Designing a minibinder against a helical surface of septicolysin

A helical surface that mixes nonpolar and charged side chains poses a double problem. A partner can gain by shielding the nonpolar groups from water, but every charge it covers along the way loses hydration that must be repaid. The bacterial protein septicolysin offers such a site, with methionine, valine, phenylalanine and tryptophan lying among glutamines, acids and an arginine.

The target sequence is: MKLAEALMQRADAQRRLAQLNQRLQQNAKYQEGEKPAEHPADLLLEYQSVADQLEKLVVEINQANHQICLANGMNMVEALAKRDRLKEEHATLMKLADAALPEQDRYSRSEIKMLSAVDIKAIRQQADQVAKAHRELDVFIQQANWQYDL

The starting binder, of 63 residues, is: QDFYYYSYDYSSEDEKKLDELYEELYMLRKIYRENGGSSSEKLKKAIIEVIAQIIKLIEKLEQ

Structure prediction before any mutation:
Amino acid sequence: MKLAEALMQRADAQRRLAQLNQRLQQNAKYQEGEKPAEHPADLLLEYQSVADQLEKLVVEINQANHQICLANGMNMVEALAKRDRLKEEHATLMKLADAALPEQDRYSRSEIKMLSAVDIKAIRQQADQVAKAHRELDVFIQQANWQYDL
Amino acid sequence: QDFYYYSYDYSSEDEKKLDELYEELYMLRKIYRENGGSSSEKLKKAIIEVIAQIIKLIEKLEQ
């Protein structure tokens, strides 16, 4: 099984546990003279089976991430942290550029001039460089996800 | 892990090809996710091949 497949199976297991938890609560009681639509004991057995699968997947994925070196020379743990940092940095730069624009709310006061404290063009260019770096790093992470066997 | 696309100034055929490959990768991974990760070996091989082409082209462009 590829690491990319294990990541998808982890996401599927997490969704399945959330669904089973909801169904367990919905069937915890029933009206006297009726039956629950589903038996909680059967749902709980399935819950425990999926929880065991998720636990194993989390361990295997974490172990794999500590062993992988990407084609760009970064280890996977460092690459994942850098990708997250680049995503947040891009968001911050875009928000800064937008906040530095002339007032656009419905309470604009034409008597009070608001000036940009930054070079908006330079900030947007920096954001574009960060976005390029993020996209390029992400593809190296994806390559490792599809190459590594668990 | 979300895919996203940023527009570039297209200054060469290689940069244009790179954007096409990123878009292809986005679509292939979307199909893979929508099929619950149990898609054919053909789809998995296509994803791996597009990733390899993207990386080769990135390395070429950085020279």
């Amino acid at each position: 099984m590829k690491l990319a497949e294990a990541l998808m199976q982890r996401a599927d297991a997490q969704r399945r546990l959330a669904q089973l938890n909801q169904r367990l609560q919905q069937n915890a009681k029933y009206q006297e003279g009726e039956k629950p639509a589903e038996h909680p004991a059967d749902l709980l057995l399935e819950y425990q089976s999926v929880a065991d699968q998720l636990e194993k997947l989390v361990v295997e994925i974490n172990q794999a991430n500590h062993q992988i070196c990407l084609a760009n020379g970064m280890n996977m743990v460092e690459a994942l942290a850098k990708r997250d940092r680049l995503k947040e940095e891009h968001a911050t730069l875009m928000k800064l550029a937008d906040a530095a624009l002339p007032e656009q709310d419905r309470y604009s006061r034409s008597e009070i001039k608001m000036l940009s404290a930054v070079d908006i063009k330079a900030i947007r260019q920096q954001a574009d460089q960060v976005a390029k770096a993020h996209r390029e790093l992400d593809v190296f992470i994806q390559q490792a996800n599809w190459q590594y066997d668990l | 892990q979300d895919f996203y696309y940023y527009s570039y100034d297209y200054s060469s055929e290689d940069e244009k090809k790179l954007d096409e490959l990123y878009e292809e990768l986005y679509m292939l991974r979307k199909i893979y996710r929508e099929n619950g990760g149990s898609s054919s070996e053909k789809l998995k091989k296509a994803i791996i091949e597009v990733i390899a082409q993207i990386i080769k082209l990135i390395e070429k462009l950085e020279q």

All structures and effects on binding described here are computed predictions, with no laboratory measurement behind them. Each mutant is made from the best design so far, the incumbent, and is compared with it.

The binder meets the target with two helices. From the first, Asp19 and Tyr22 engage target Arg135, Arg29 hydrogen-bonds to target Gln142, and Tyr32 and Arg33 cover target Met8. From the second, Ile47, Ile48, Ile51, Ile54, Ile55 and Ile58 form a ridge that runs along the target from Trp146 to Glu136, with binder Lys44 and Glu62 at its ends.

For the binder carrying G37F and I55W, predicted association with the target is strongly disfavored relative to the starting design. Binder Gly37, in a loop, only grazes target Met8, while Ile55 rests against target Phe140 and Gln143. The mutant cannot be placed reliably on the target. An indole may be too bulky for the ridge, or the loop may need the flexibility of glycine, and the paired mutations leave both explanations open.

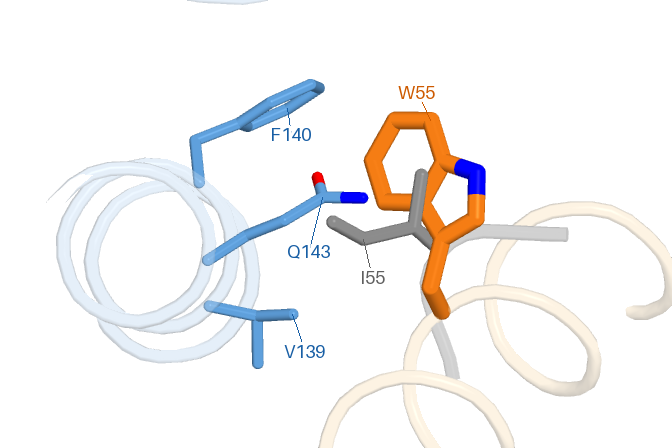
I55W is shown beside target Val139, Phe140 and Gln143, with the old side chain gray, the new one orange and target residues blue. These views use one predicted model apiece and draw its polar contacts as dashes; some don't hold up in repeat predictions, and the text doesn't count them.

As for Y32Q with I55L, the binder ends up binding worse in the model. Binder Tyr32 lies against target Met8 and Trp146, and glutamine has no ring to offer them. Leucine keeps the volume of Ile55 but moves its branch point, which could spoil the fit against target Phe140. No dependable arrangement emerges for the mutant, and either mutation could be responsible.

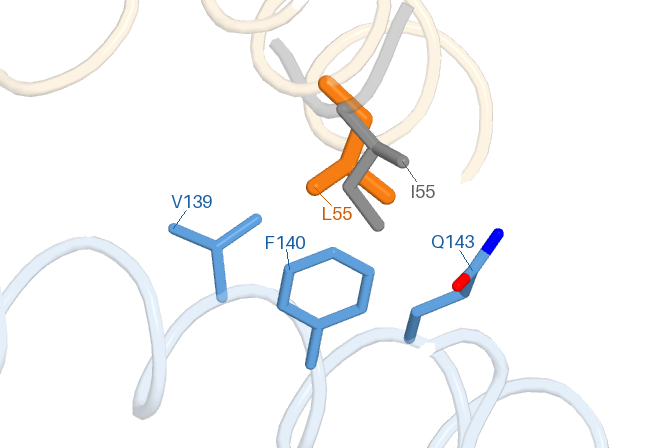
I55L is shown with target Val139, Phe140 and Gln143.

If the binder undergoes K44W, its complex with the target is expected to form less readily. Binder Lys44 both leans on target Trp146 and makes a salt bridge to target Glu5, a combination suited to a hydrocarbon chain tipped with a positive charge. Tryptophan cannot supply that charge, which plausibly explains the loss, although the mutant's own contacts are uncertain.

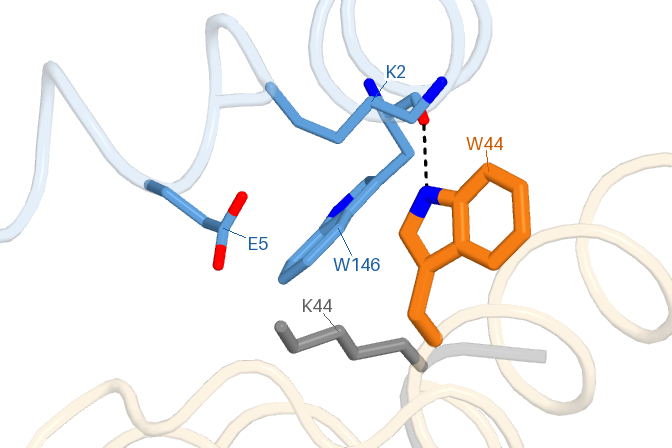
K44W is shown with target Lys2, Glu5 and Trp146.

Per the model, binding after I47Y and I51Q moves sharply downward. Binder Ile47 touches target Trp146, and Ile51 sits in the middle of the ridge among target Val139, Gln142, Gln143 and Trp146. The mutant finds no well-defined position. Burying a polar amide at 51 is probably costly, but the larger ring at 47 may also interfere.

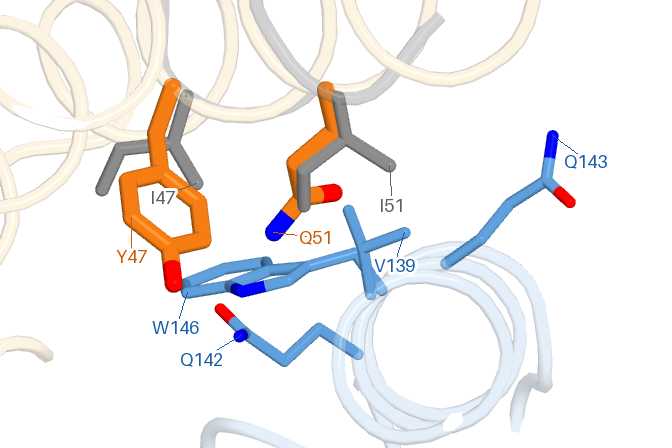
I51Q and I47Y, laid onto the earlier design's pose, are shown with target Val139, Gln142, Gln143 and Trp146.

The E62R mutant should, by prediction, bind the target more tightly than the incumbent. Binder Glu62, at the end of the second helix, holds a negative charge close to that of target Glu136. Arginine forms a salt bridge with the same residue, so the gain most likely comes from exchanging repulsion for attraction. This mutant becomes the incumbent.

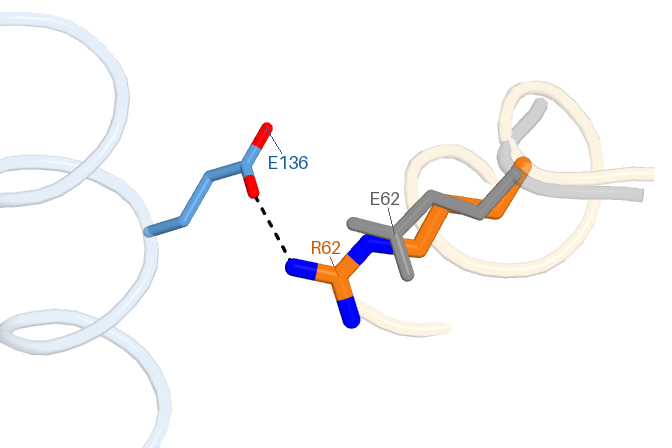
E62R is shown with target Glu136.

For the binder carrying S11D, computed association is on par with that of the incumbent. Position 11 lies at the start of the binder's first helix, where neither serine nor aspartate makes lasting contact with the target. The mutation is not kept.

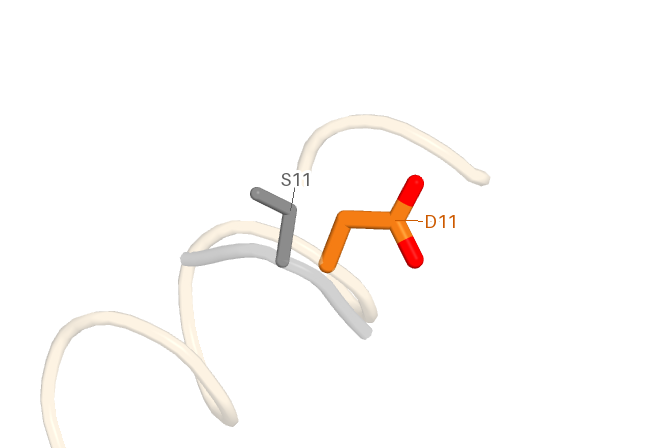
S11D is shown, with no target residue near enough to draw.

With I51R, the binder ends up with far worse predicted binding. Here the central binder residue Ile51 changes alone, and its close fit against target Val139, Gln142, Gln143 and Trp146 gives way to a complex with no trustworthy geometry. A long, charged side chain presumably cannot be housed where a compact hydrocarbon was buried.

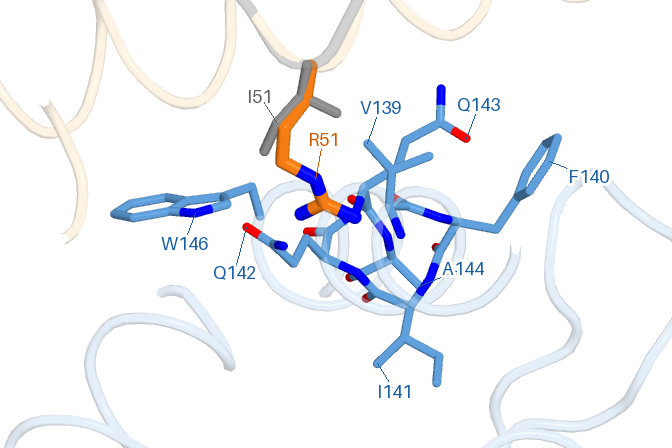
I51R, laid onto the earlier design's pose, is shown with target Val139 through Ala144 and Trp146.

If the binder undergoes Y22E and I51F, the modelled complex forms much less readily. Binder Tyr22 lies along target Arg135. Glutamate could in principle pair with that arginine, but it gives up the ring's broad surface. Phenylalanine keeps binder position 51 nonpolar while making it wider and more rigid. The mutant's placement is unresolved, and the two effects cannot be separated.

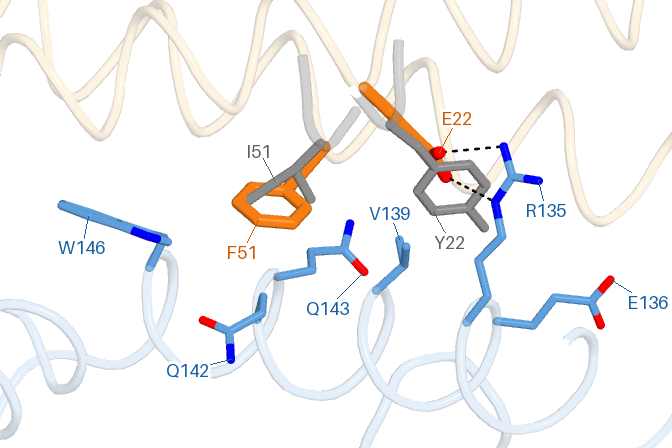
I51F and Y22E are shown with target Arg135, Glu136, Val139, Gln142, Gln143 and Trp146.

Per the model, binding after K44R moves downward relative to the incumbent. Binder Arg44 preserves lysine's salt bridge to target Glu5 and its contact with Trp146, and also reaches target Lys2. However, the binder shifts. Its Tyr32 gains contact and a hydrogen bond with target Glu5, while Arg29 loses a salt bridge to target Asp138 and Arg33 leaves target Met8. Positive charge alone seems insufficient here, perhaps because the broad guanidinium group fits only at a cost elsewhere.

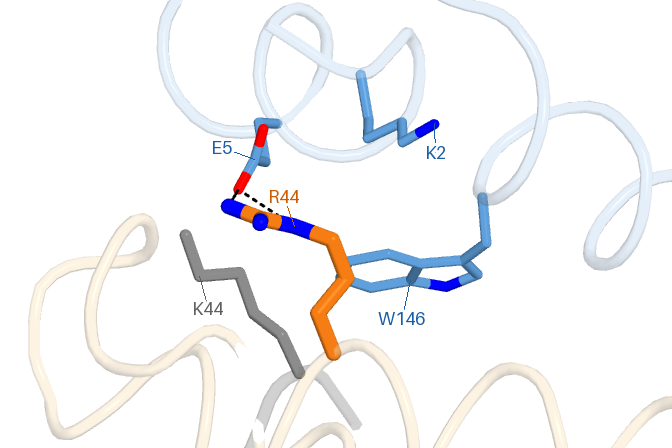
K44R is shown with target Lys2, Glu5 and Trp146.

The mutant with Y8E and E23F is predicted to bind more tightly than the incumbent. Neither binder position, 8 in a loop or 23 in the first helix, holds steady contact with the target before or after. New contacts appear near the binder's amino terminus, where Phe3 settles against target His90 and His134 and Tyr5 hydrogen-bonds to target Asp128. The effect appears indirect and cannot be assigned to either mutation. Both are carried forward.

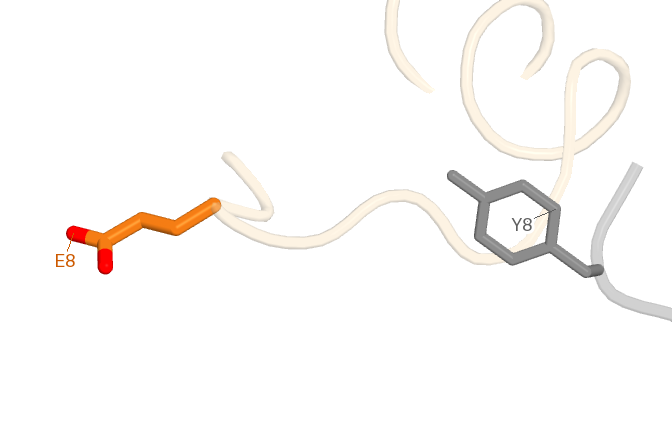
Y8E is shown with the old binder laid onto the new pose and no target residue in drawing range.

For the binder carrying G37W and I51Y, predicted association is heavily disfavored. Binder Trp37 meets target Glu5 and Trp146, where glycine only brushed Met8. Tyr51 retains the incumbent's contacts with target Val139, Gln142 and Gln143 and adds Trp146. Yet the binder moves, and its Phe3 and Tyr5 lose their partners. The larger rings may gain local contact by displacing the rest of the interface.

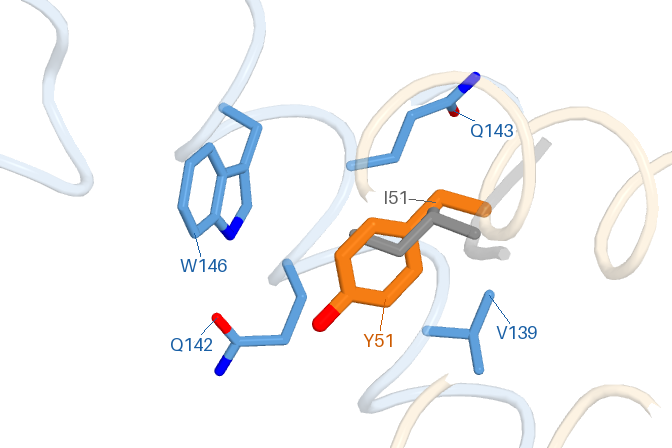
I51Y is shown with target Val139, Gln142, Gln143 and Trp146.

As for S11D on the present incumbent, the binder ends up binding about as well as before in the model. Binder residue 11 again has no lasting partner. The contacts of binder Phe3 and Tyr5 disappear without evident cost, which suggests that they contribute little. Serine stays.

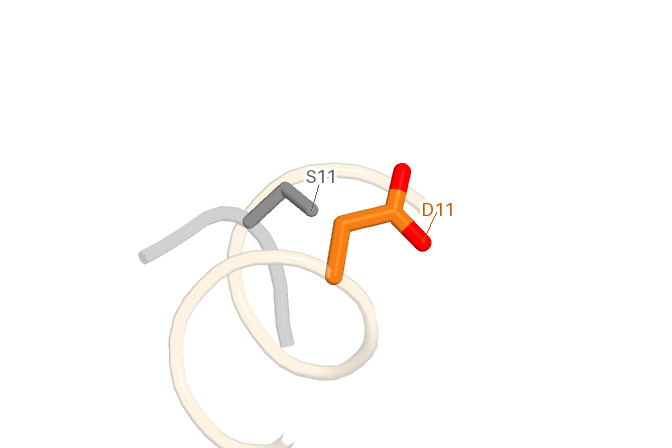
S11D is shown with the old binder laid onto the new pose and no target residue close enough to appear.

If the binder undergoes R33D and K44E, its complex is expected to form less readily. Binder Asp33 still touches target Met8 and Glu44 still touches target Trp146, but the salt bridge to target Glu5 becomes a meeting of like charges. Binder Arg29 also loses target Asp138 and Gln142, and Tyr5 its hydrogen bond. Repulsion at 44 is a likely cause, though the charge reversal at 33 may share in it.

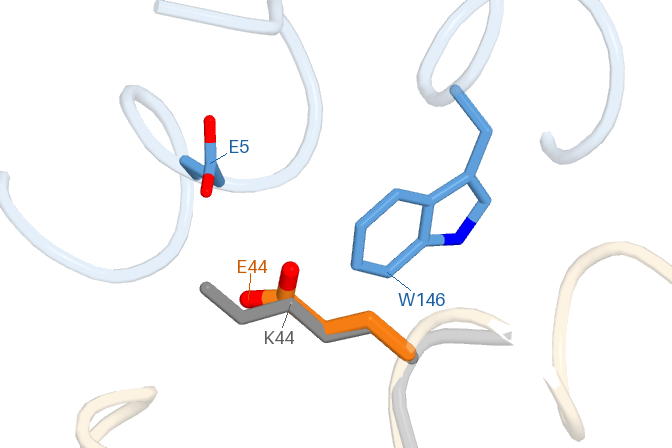
K44E is shown with target Glu5 and Trp146.

Per the model, binding after D19Y and I55F moves steeply downward. Tyrosine cannot reproduce the salt bridge from binder Asp19 to target Arg135, and phenylalanine puts a ring where Ile55 fits against target Val139, Phe140 and Gln143. No reliable complex results, so lost charge pairing and crowding both remain inferences.

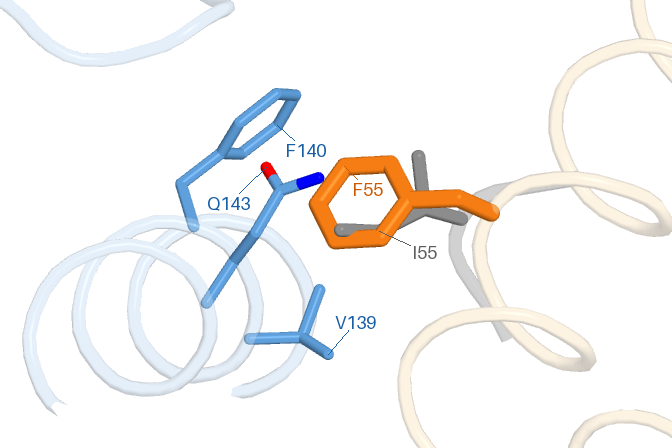
I55F is shown with target Val139, Phe140 and Gln143.

The D9N mutant should, as computed, bind more tightly than the incumbent. The mutation removes a negative charge from a binder loop, at a position with no persistent target contact in either form. Elsewhere, binder Tyr22 gains contact with target Val139, and Tyr5 loses its hydrogen bond to target Asp128. These changes do not clearly explain the gain. The mutant becomes the incumbent.

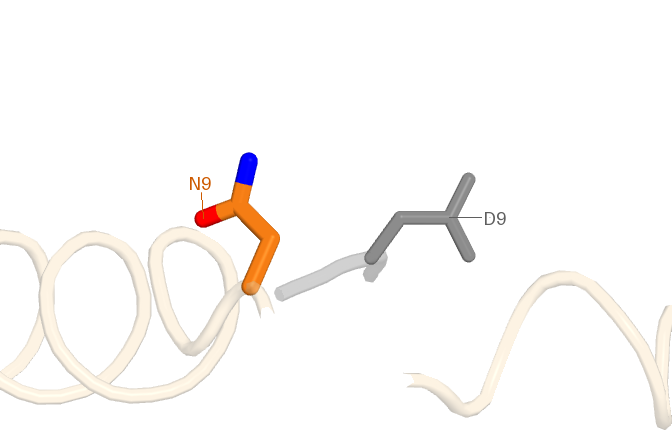
D9N is shown with the old binder laid onto the new pose and no target residue near enough to draw.

For the binder carrying E15D, predicted association is level with that of the incumbent. Shortening this acid in the binder's first helix preserves its charge, and neither form engages the target steadily. Binder Arg29 gains a hydrogen bond to target Gln142 as Tyr22 parts from target Val139. The mutation is set aside.

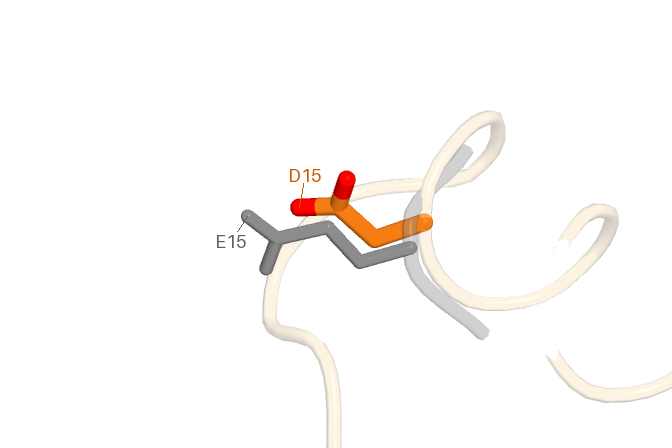
E15D is shown, with no target residue in drawing range.

With Y5A, the binder ends up with worse predicted binding. Binder Tyr5 has no stable target contact in the incumbent, whereas Ala5 lightly brushes target His90 and Ala131, and binder Arg29 gains a hydrogen bond to target Gln142. The contacts do not account for the loss, though the ring may help to organize its own loop.

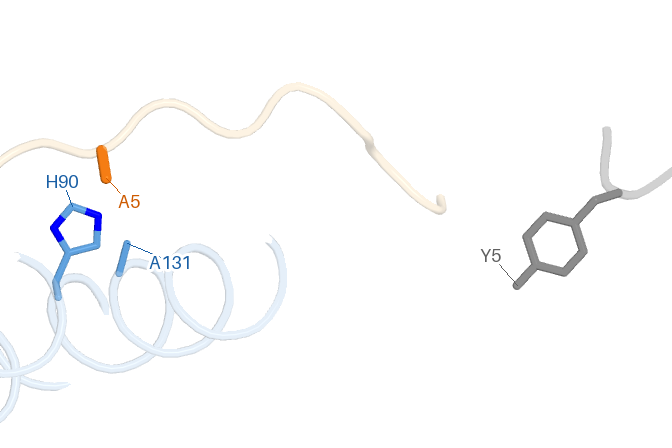
Y5A is shown with target His90 and Ala131, the old binder laid onto the new pose.

If the binder undergoes Y5A together with K17R, the modelled complex forms less readily. Neither the loop position nor position 17 in the first helix contacts the target consistently, before or after. Binder Tyr22 and Ile55 both lose touch with target Val139, while Arg29 gains the hydrogen bond to target Gln142. Since Y5A is unfavorable alone, it may suffice to explain this result, and the incumbent stands.

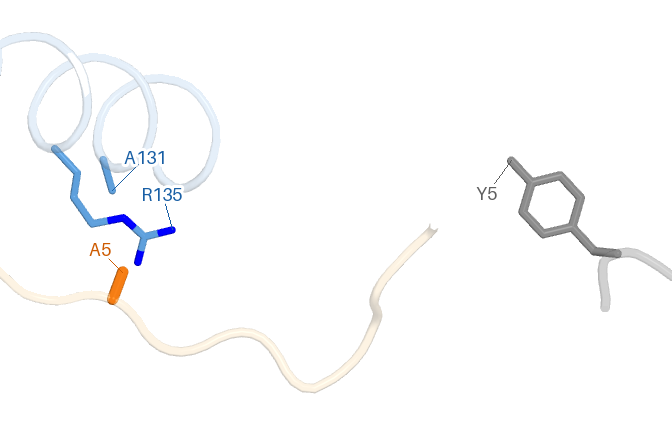
Y5A is shown with target Ala131 and Arg135, the old binder laid onto the new pose.

The best design overall carries Y8E, D9N, E23F and E62R. It is predicted to bind far better than the starting design, and its interface is modelled with confidence. Its sequence is: QDFYYYSENYSSEDEKKLDELYFELYMLRKIYRENGGSSSEKLKKAIIEVIAQIIKLIEKLRQ

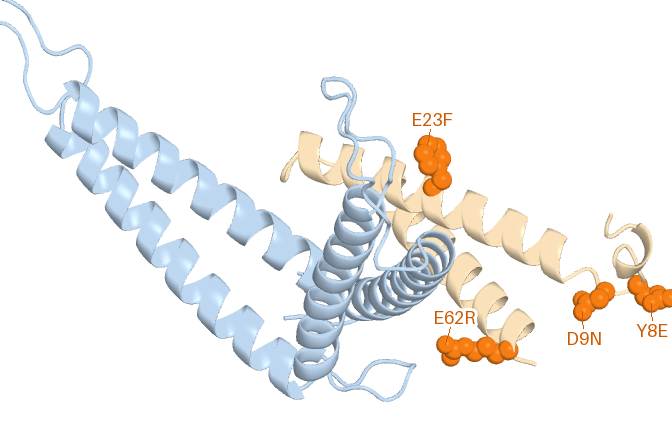
The final complex is shown with the target pale blue, the binder pale orange and side chains that differ from the start as orange spheres.

Against this site, the predictions favor a compact aliphatic ridge, made here by binder Ile47, Ile48, Ile51, Ile54, Ile55 and Ile58, over the target helix bearing Val139, Phe140 and Trp146. Every mutant altering Ile51 or Ile55 fares worse, so aromatic, polar or charged replacements there are best avoided, although only I51R is tested alone. Alongside the ridge, the rings of binder Tyr22 and Tyr32 cover target Arg135 and Val139 at one end and Met8 and Trp146 at the other.

Around that core, the predictions favor complementary charges: binder Arg62 against target Glu136, Lys44 against target Glu5, Asp19 against target Arg135 and Arg29 against target Asp138. The evidence is most direct at 62, and at 44, where lysine is preferred even to arginine. Acids facing target acids are best avoided, and binder Glu41 near target Glu5 remains an untested instance. Away from the interface, the predictions favor keeping binder Tyr5 and adopting Asn9 and the pair Glu8 and Phe23, for reasons the contacts leave unclear.